The target is a C-type lectin domain-containing protein from Ciona.

Target sequence: MTQQQHICDEHHYRYGLYCYVVVEASLSQSEARNGCVTNFGNDATLAIVKDQLTQNFISTKLPNLVHSYWIGLDRVPAGQSMTSPAPSSVRNGVFEYSDGTRVQRHVWQMWLPRSDVDGNSPTGNCASMTYDHVTSEWRWREQDCSARLNYICQYFIMS

Starting minibinder sequence: DDEELSDFELEQIREQLEYLRKRMDRLYRRLEENGGNGADDEELREELEHLYKKVQKLMKYLKSQ

Predicted starting complex, target first:
Amino acid sequence: MTQQQHICDEHHYRYGLYCYVVVEASLSQSEARNGCVTNFGNDATLAIVKDQLTQNFISTKLPNLVHSYWIGLDRVPAGQSMTSPAPSSVRNGVFEYSDGTRVQRHVWQMWLPRSDVDGNSPTGNCASMTYDHVTSEWRWREQDCSARLNYICQYFIMS
Amino acid sequence: DDEELSDFELEQIREQLEYLRKRMDRLYRRLEENGGNGADDEELREELEHLYKKVQKLMKYLKSQ
């Protein structure tokens, strides 16, 4: 078998050893996750963004400031957490990246600021990349998973 | 491969290996839970074989660095 090239497909964007794909097709979060797999391989996920450089790179590729884009963050119910097996409330869950690692409070993250302090406001169990016109930068917004949004996939270049 | 991978790229390979190993662990646990009678056991074994091959390929790249 010939050695495969370490190149992203046409119109896919390489950063490090991952290729990123911006897909303009309004889908629910679960449909978008499945779209990543069916279109780009079983290893493909929604984009996993763990540092500022990756965030900056992806932000330069988003073509439309008025659309939001699904990214690879899901709220895991607290009852399924390794640290909290008892609670049944979905709103008390923590976000995990699509690789199963937890978003930790003291690590870099890009959430939009929350203005609601009472804790009773609805929160989404999914997350989108959404343009913040106040700071002129893309940020992460908690998002209802049934919303129909565009999406960003990633796949590993050596898969 | 003649190209030397950057520290950033090497770390991405290590992260990918950890992800693949976690995914394999979940599939092994599901096979164990199924007790050899799962309707999806053949699909699980095929996926495990694919993941194993990917892990071996990535470990060879790490070894060559």

Every structure and outcome here is a computed view of the interface, not a laboratory measurement.

## Step 1: Phe8 and Gln16

The variant with binder Phe8 changed to His and Gln16 to Val is predicted to be a poorer binder. Neither it nor the starting design can be placed reliably on the target, so no contact explains the loss. The starting design remains the parent, the best design so far.

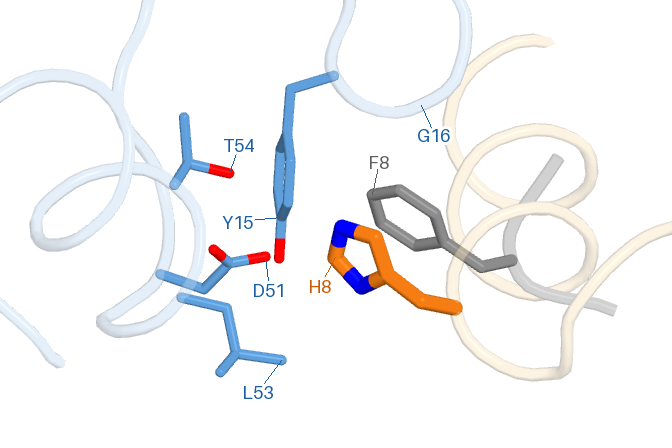
Phe8 to His near target Tyr15, Gly16 and Asp51, with the old side chain gray, the new one orange and target residues blue. These views use one predicted model apiece and draw its polar contacts as dashes; the description keeps to bonds found in a majority of the models.

## Step 2: Gln12 and Gln16

The expectation is that changing Gln12 to Met and Gln16 to His weakens binding. Two amides on the binder's first helix are replaced, but the binding mode stays uncertain and offers no explanation. The pair is discarded.

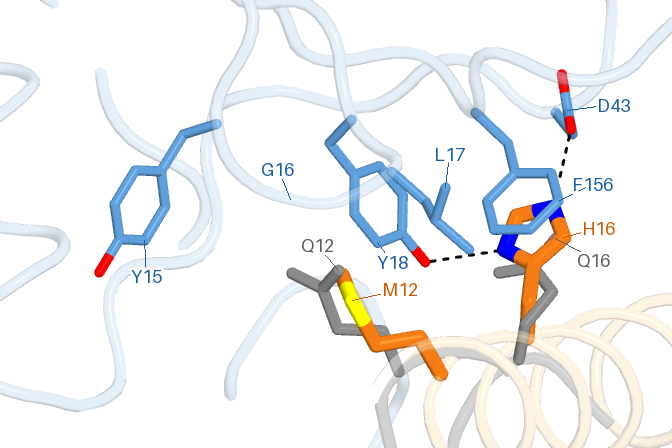
Gln12 to Met and Gln16 to His, with target Leu17, Tyr18, Asp43 and Phe156.

## Step 3: Glu9, Gln12, Arg23 and Lys57

If we change Glu9 to Asp, Gln12 to Thr, Arg23 to Glu and Lys57 to Arg, the prediction is looser binding. With no dependable interface to inspect, the loss cannot be traced to any one change. The parent stands.

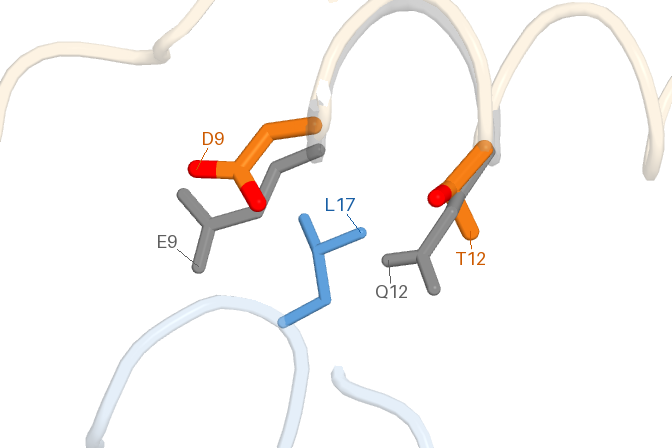
Gln12 to Thr and Glu9 to Asp near target Leu17, with the parent laid onto the variant's pose.

## Step 4: Phe8 and Lys54

Grafting Phe8 to Tyr and Lys54 to Arg onto the parent loosens its modelled grip. Both changes are conservative, keeping a ring and a positive charge, and the still unsettled pose gives no reason for the decline. Neither is kept.

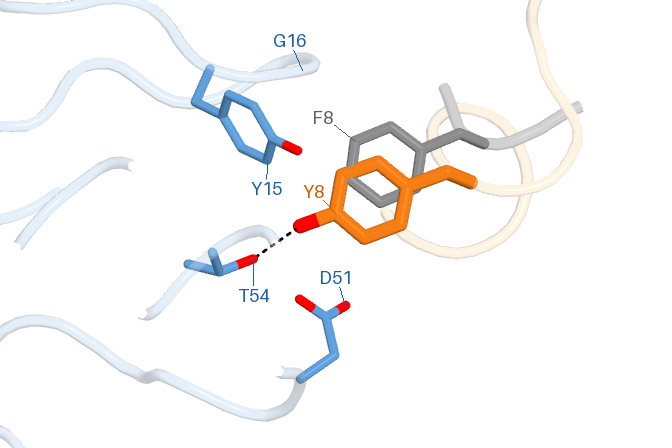
Phe8 to Tyr, with target Tyr15, Gly16, Asp51 and Thr54.

## Step 5: Gln16

As a result of changing Gln16 to His alone, predicted affinity increases. A defined pose now emerges, in which His16 hydrogen-bonds to target Tyr18 and rests against target Phe156. Imidazole offers both a polar edge and a flat face, which plausibly suits these aromatic neighbours.

This variant becomes the parent. It differs from that of step 2 only at position 12, implicating Met12 in the earlier loss.

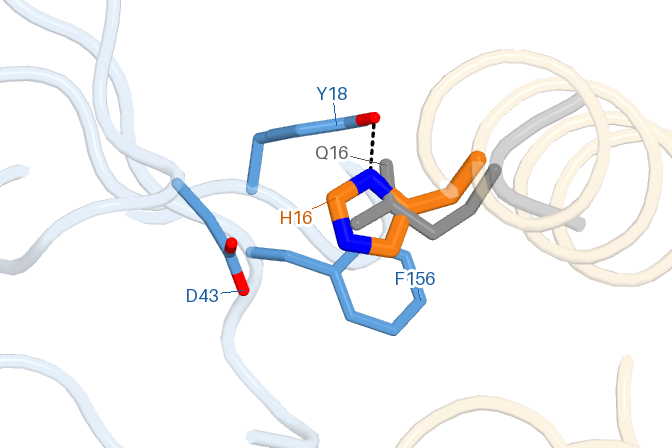
Gln16 to His, with target Tyr18, Asp43 and Phe156.

## Step 6: Glu9

For Glu9 to Ile, the predicted outcome is a large loss of affinity. In the parent, Glu9 forms a salt bridge with target Arg14 and lies against target Leu17, whereas the variant has no reliable pose. Isoleucine could offer nonpolar contact but cannot pair with arginine, so the missing charge is the likely cause. Glu9 stays.

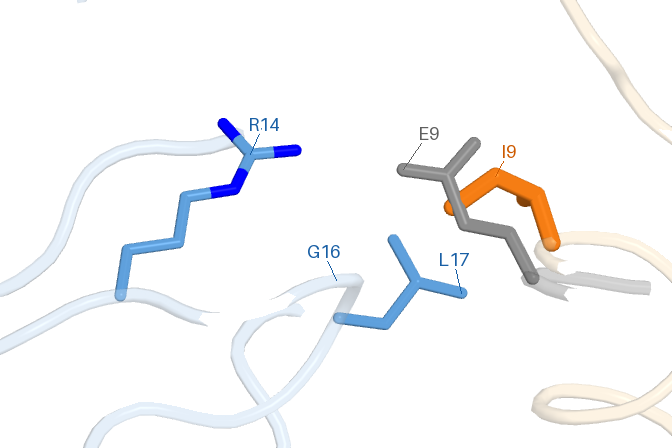
Glu9 to Ile, with target Arg14, Gly16 and Leu17.

## Step 7: Glu9 and Tyr19

The variant combining Glu9 to Asn and Tyr19 to Arg is modelled as a severely compromised binder. Asparagine lacks the charge that pairs with target Arg14, and arginine replaces a ring that lies against target Asp43 and Asp99. Those acids might seem to invite a cation, yet the pose becomes uncertain. Either change could be responsible, and both are dropped.

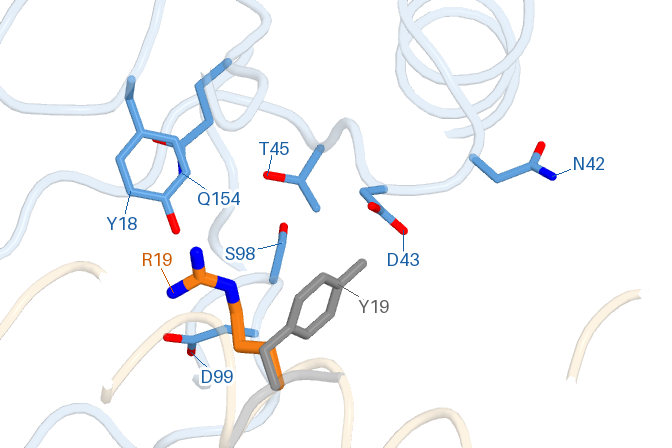
Tyr19 to Arg, laid onto the parent's pose, with target Asp43, Thr45 and Asp99.

## Step 8: Gln12, Leu20, Glu47 and Tyr61

Changing Gln12 to Trp, Leu20 to Tyr, Glu47 to Gln and Tyr61 to Phe is expected to weaken binding greatly. The parent's Gln12 fits against target Gly16 and Tyr18 and hydrogen-bonds to the backbone of target Leu17. Leu20 and Glu47 only graze target Asp43 and Asn42, respectively, while Tyr61 meets target Met158.

The variant has no settled placement and is set aside. A bulky indole may fit poorly so near the target backbone, though this step does not isolate it.

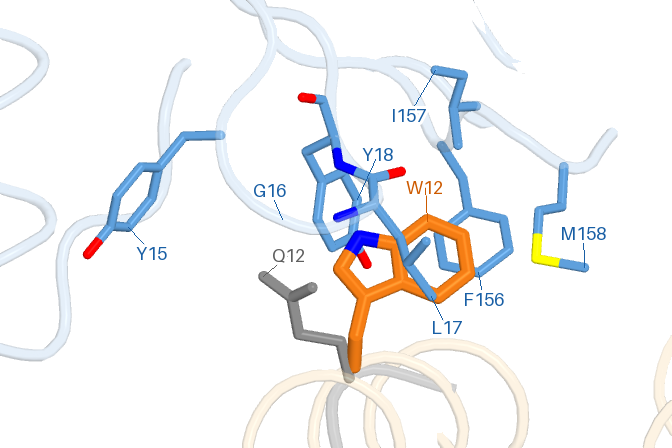
Gln12 to Trp, laid onto the parent's pose, with target Gly16, Leu17 and Tyr18.

## Step 9: Glu47 and His50

If we change Glu47 to Met and His50 to Asp, the prediction is tighter binding. Both lie on the binder's second helix. Met47 packs against target Asn42, which Glu47 hardly reaches, and Asp50 hydrogen-bonds to the same residue, whereas His50 has no lasting partner. An asparagine can accommodate both, presenting a surface to methionine and a hydrogen-bond donor to aspartate.

Binder His16, Leu20 and Leu51 also gain packing against target Tyr18, Asp43 and Asn42, respectively, although Lys54 loses its salt bridge to target Asp43. Both changes are carried forward, their separate contributions unknown.

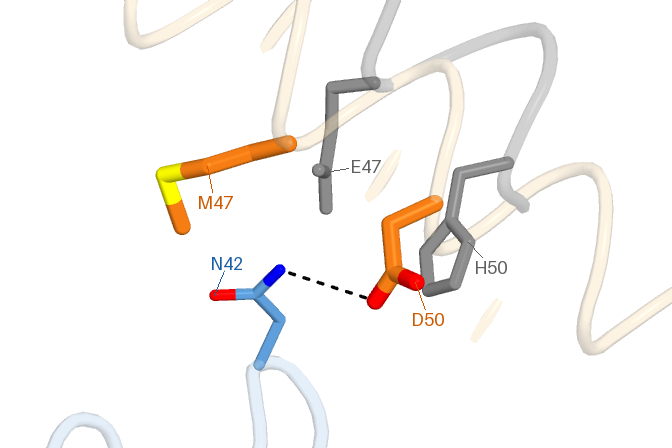
Glu47 to Met and His50 to Asp, with target Asn42.

## Step 10: Glu3 and Glu9

Introducing Glu3 to Asp and Glu9 to Ser into the parent sharply loosens its predicted grip. Position 3, in a binder loop, gives up only a glancing contact with target Gln3. Ser9 still touches target Leu17 but cannot form the salt bridge to target Arg14, and binder Gln12 shifts its packing from target Tyr18 to Leu17. The lost ion pair is the likelier cause, consistent with step 6. The parent is retained.

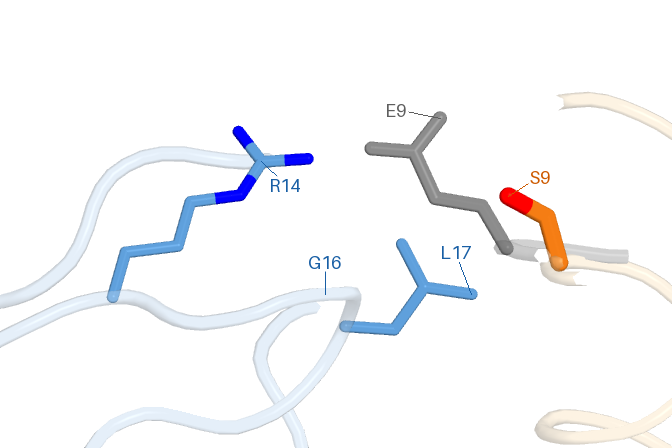
Glu9 to Ser, with target Arg14, Gly16 and Leu17.

## Step 11: Lys54

With Lys54 changed to Arg, computed affinity roughly holds. Both side chains lie against target Asp43, and arginine adds a salt bridge to it. The bridge brings no evident benefit, perhaps because desolvating the charges offsets their attraction. Lys54 stays.

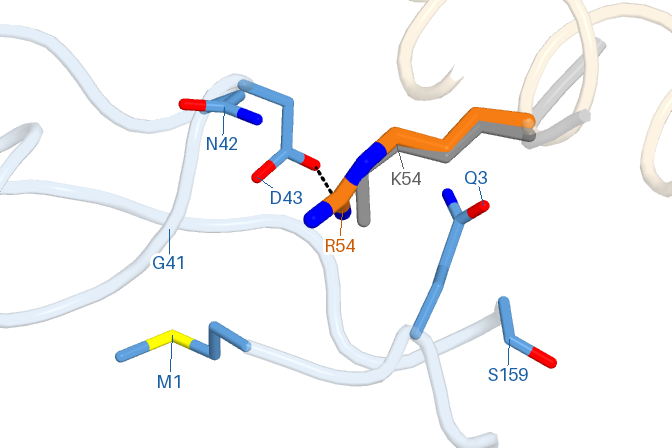
Lys54 to Arg, with target Asn42, Asp43 and Ser159.

## Step 12: Leu20 and Leu51

For Leu20 to Ile with Leu51 to Glu, the predicted outcome is a steep loss of affinity. Leu51 covers target Asn42 and Asp43, and glutamate instead puts a negative charge beside that aspartate. Ile20 loses leucine's contact with target Asp43, while binder Tyr19 loses its hydrogen bond to that residue's backbone. Packing of His16 against target Tyr18 and of Met47 against target Asn42 also disappears.

Charge repulsion is a reasonable explanation, though the changes are not separated. The variant is discarded.

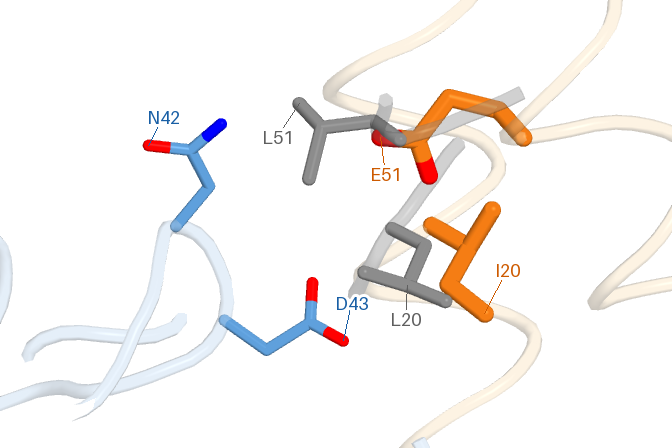
Leu51 to Glu and Leu20 to Ile, with target Asn42 and Asp43.

## Step 13: Lys22

The Lys22 to Arg variant behaves in prediction as an improved binder. Lysine merely brushes the target loop from Asp99 to Thr101, whereas arginine hydrogen-bonds to the backbone of Asp99, probably helped by its longer reach and multiple donors. Binder Tyr19 also gains contact with target Thr45, and Lys54 recovers its salt bridge to target Asp43. Arg22 joins the parent.

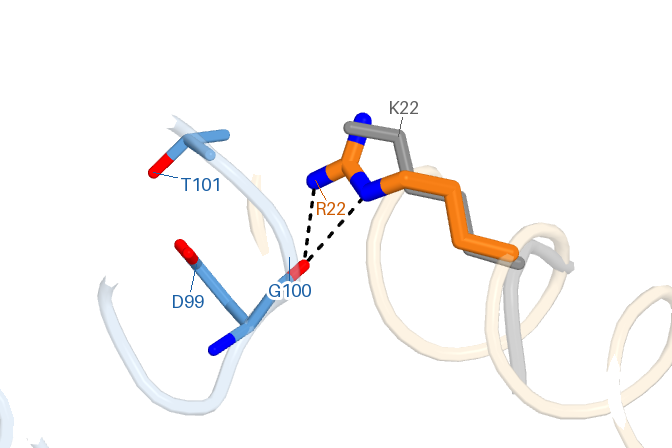
Lys22 to Arg, with target Asp99, Gly100 and Thr101.

## Step 14: Gln12 and Tyr19

The expectation is that Gln12 to Asp with Tyr19 to Ser weakens binding severely. In the parent, Gln12 and Tyr19 hydrogen-bond to the target backbone at Leu17 and Asp43, respectively, and both contribute packing. The shorter replacements probably cannot span these gaps, and the variant cannot be placed with confidence. Neither is kept.

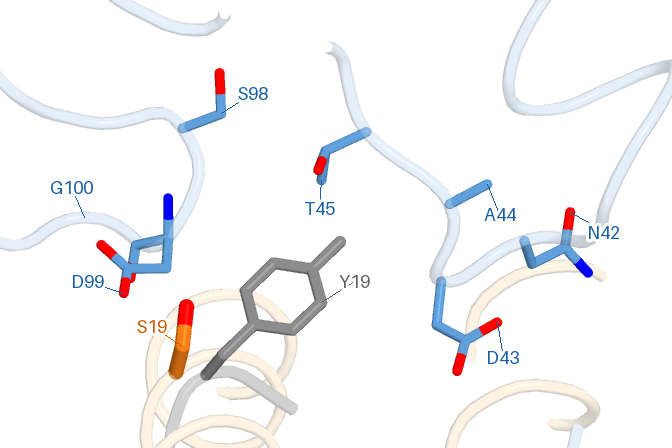
Tyr19 to Ser, laid onto the parent's pose, with target Asp43, Thr45 and Asp99.

## Step 15: Gln12

If we change Gln12 to Arg, the prediction is much looser binding. Arg12 touches target Leu17 but loses glutamine's hydrogen bond to its backbone and the packing against target Tyr18. The salt bridges from Glu9 to target Arg14 and from Lys54 to target Asp43 vanish too, as does Phe8's contact with target Tyr15. Gln12 thus appears to help seat the whole binder, and it stays.

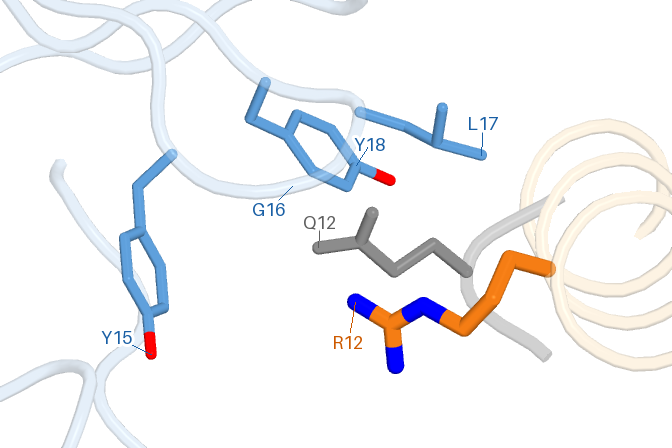
Gln12 to Arg, with target Tyr15, Gly16, Leu17 and Tyr18.

## Step 16: Leu10, Ile13, Tyr19 and Leu20

Grafting Leu10 to Thr, Ile13 to Val, Tyr19 to Met and Leu20 to Ile onto the parent improves its predicted grip. Position 10 has no persistent target contact before or after. Val13 keeps target Phe156 but releases Leu17 and Met158. Met19 still lies against target Asp43 and Asp99, without tyrosine's backbone hydrogen bond or its contact with target Thr45. Ile20 keeps contact with target Asp43, which points further to Glu51 as the problem in step 12.

The new contacts arise elsewhere: binder Arg23 and Lys54 hydrogen-bond to the target backbone at Ala44 and Ser159, respectively, and Gln12 packs against target Leu17. The helices may settle more favorably, but no single change can be credited. All four are kept.

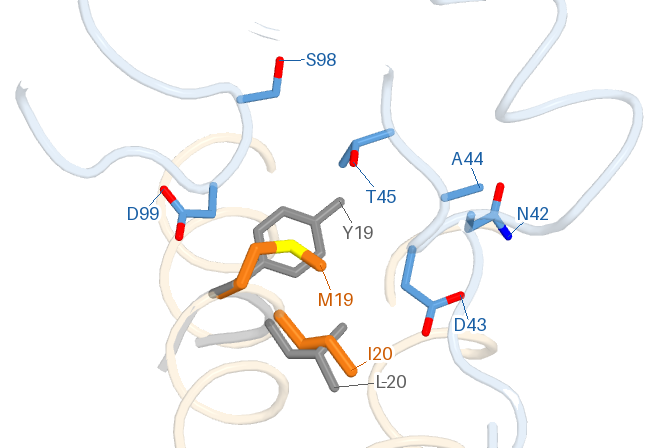
Tyr19 to Met and Leu20 to Ile, with target Asp43, Thr45 and Asp99.

## The resulting design

The step 16 variant is the best overall, with a confidently modelled interface and far better predicted binding than the start. It carries Thr10, Val13, His16, Met19, Ile20, Arg22, Met47 and Asp50.

Final sequence: DDEELSDFETEQVREHLEMIRRRMDRLYRRLEENGGNGADDEELREMLEDLYKKVQKLMKYLKSQ

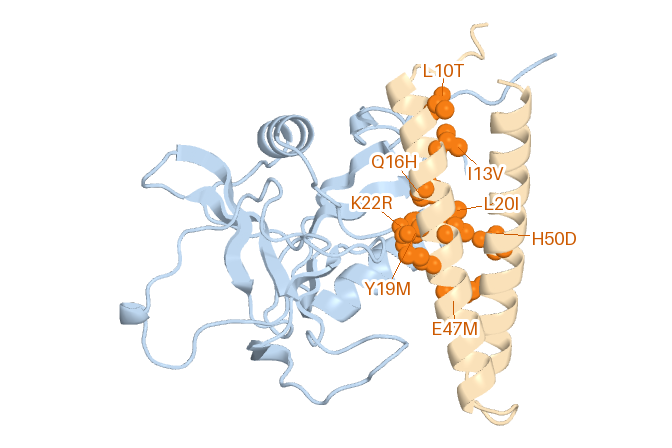
The final complex, with the target pale blue, the binder pale orange and side chains that differ from the start as orange spheres.

On the binder's first helix, the predictions favor glutamate at 9 for target Arg14, glutamine at 12 for the backbone of target Leu17, histidine at 16 for target Tyr18 and Phe156, and arginine at 22 for the backbone of target Asp99. Positions 13, 19 and 20 suit largely nonpolar packing side chains, and 19 need not be aromatic.

On the second helix, they favor Met47 and Asp50 together at target Asn42, leucine at 51 over target Asn42 and Asp43, and either lysine or arginine at 54. Binder Leu58 and Tyr61 add hydrophobic contact with target Met158.

The predictions disfavor removing the charge at 9, replacing Gln12, and, on evidence from combined changes only, placing serine or arginine at 19 or an acid at 51 beside target Asp43.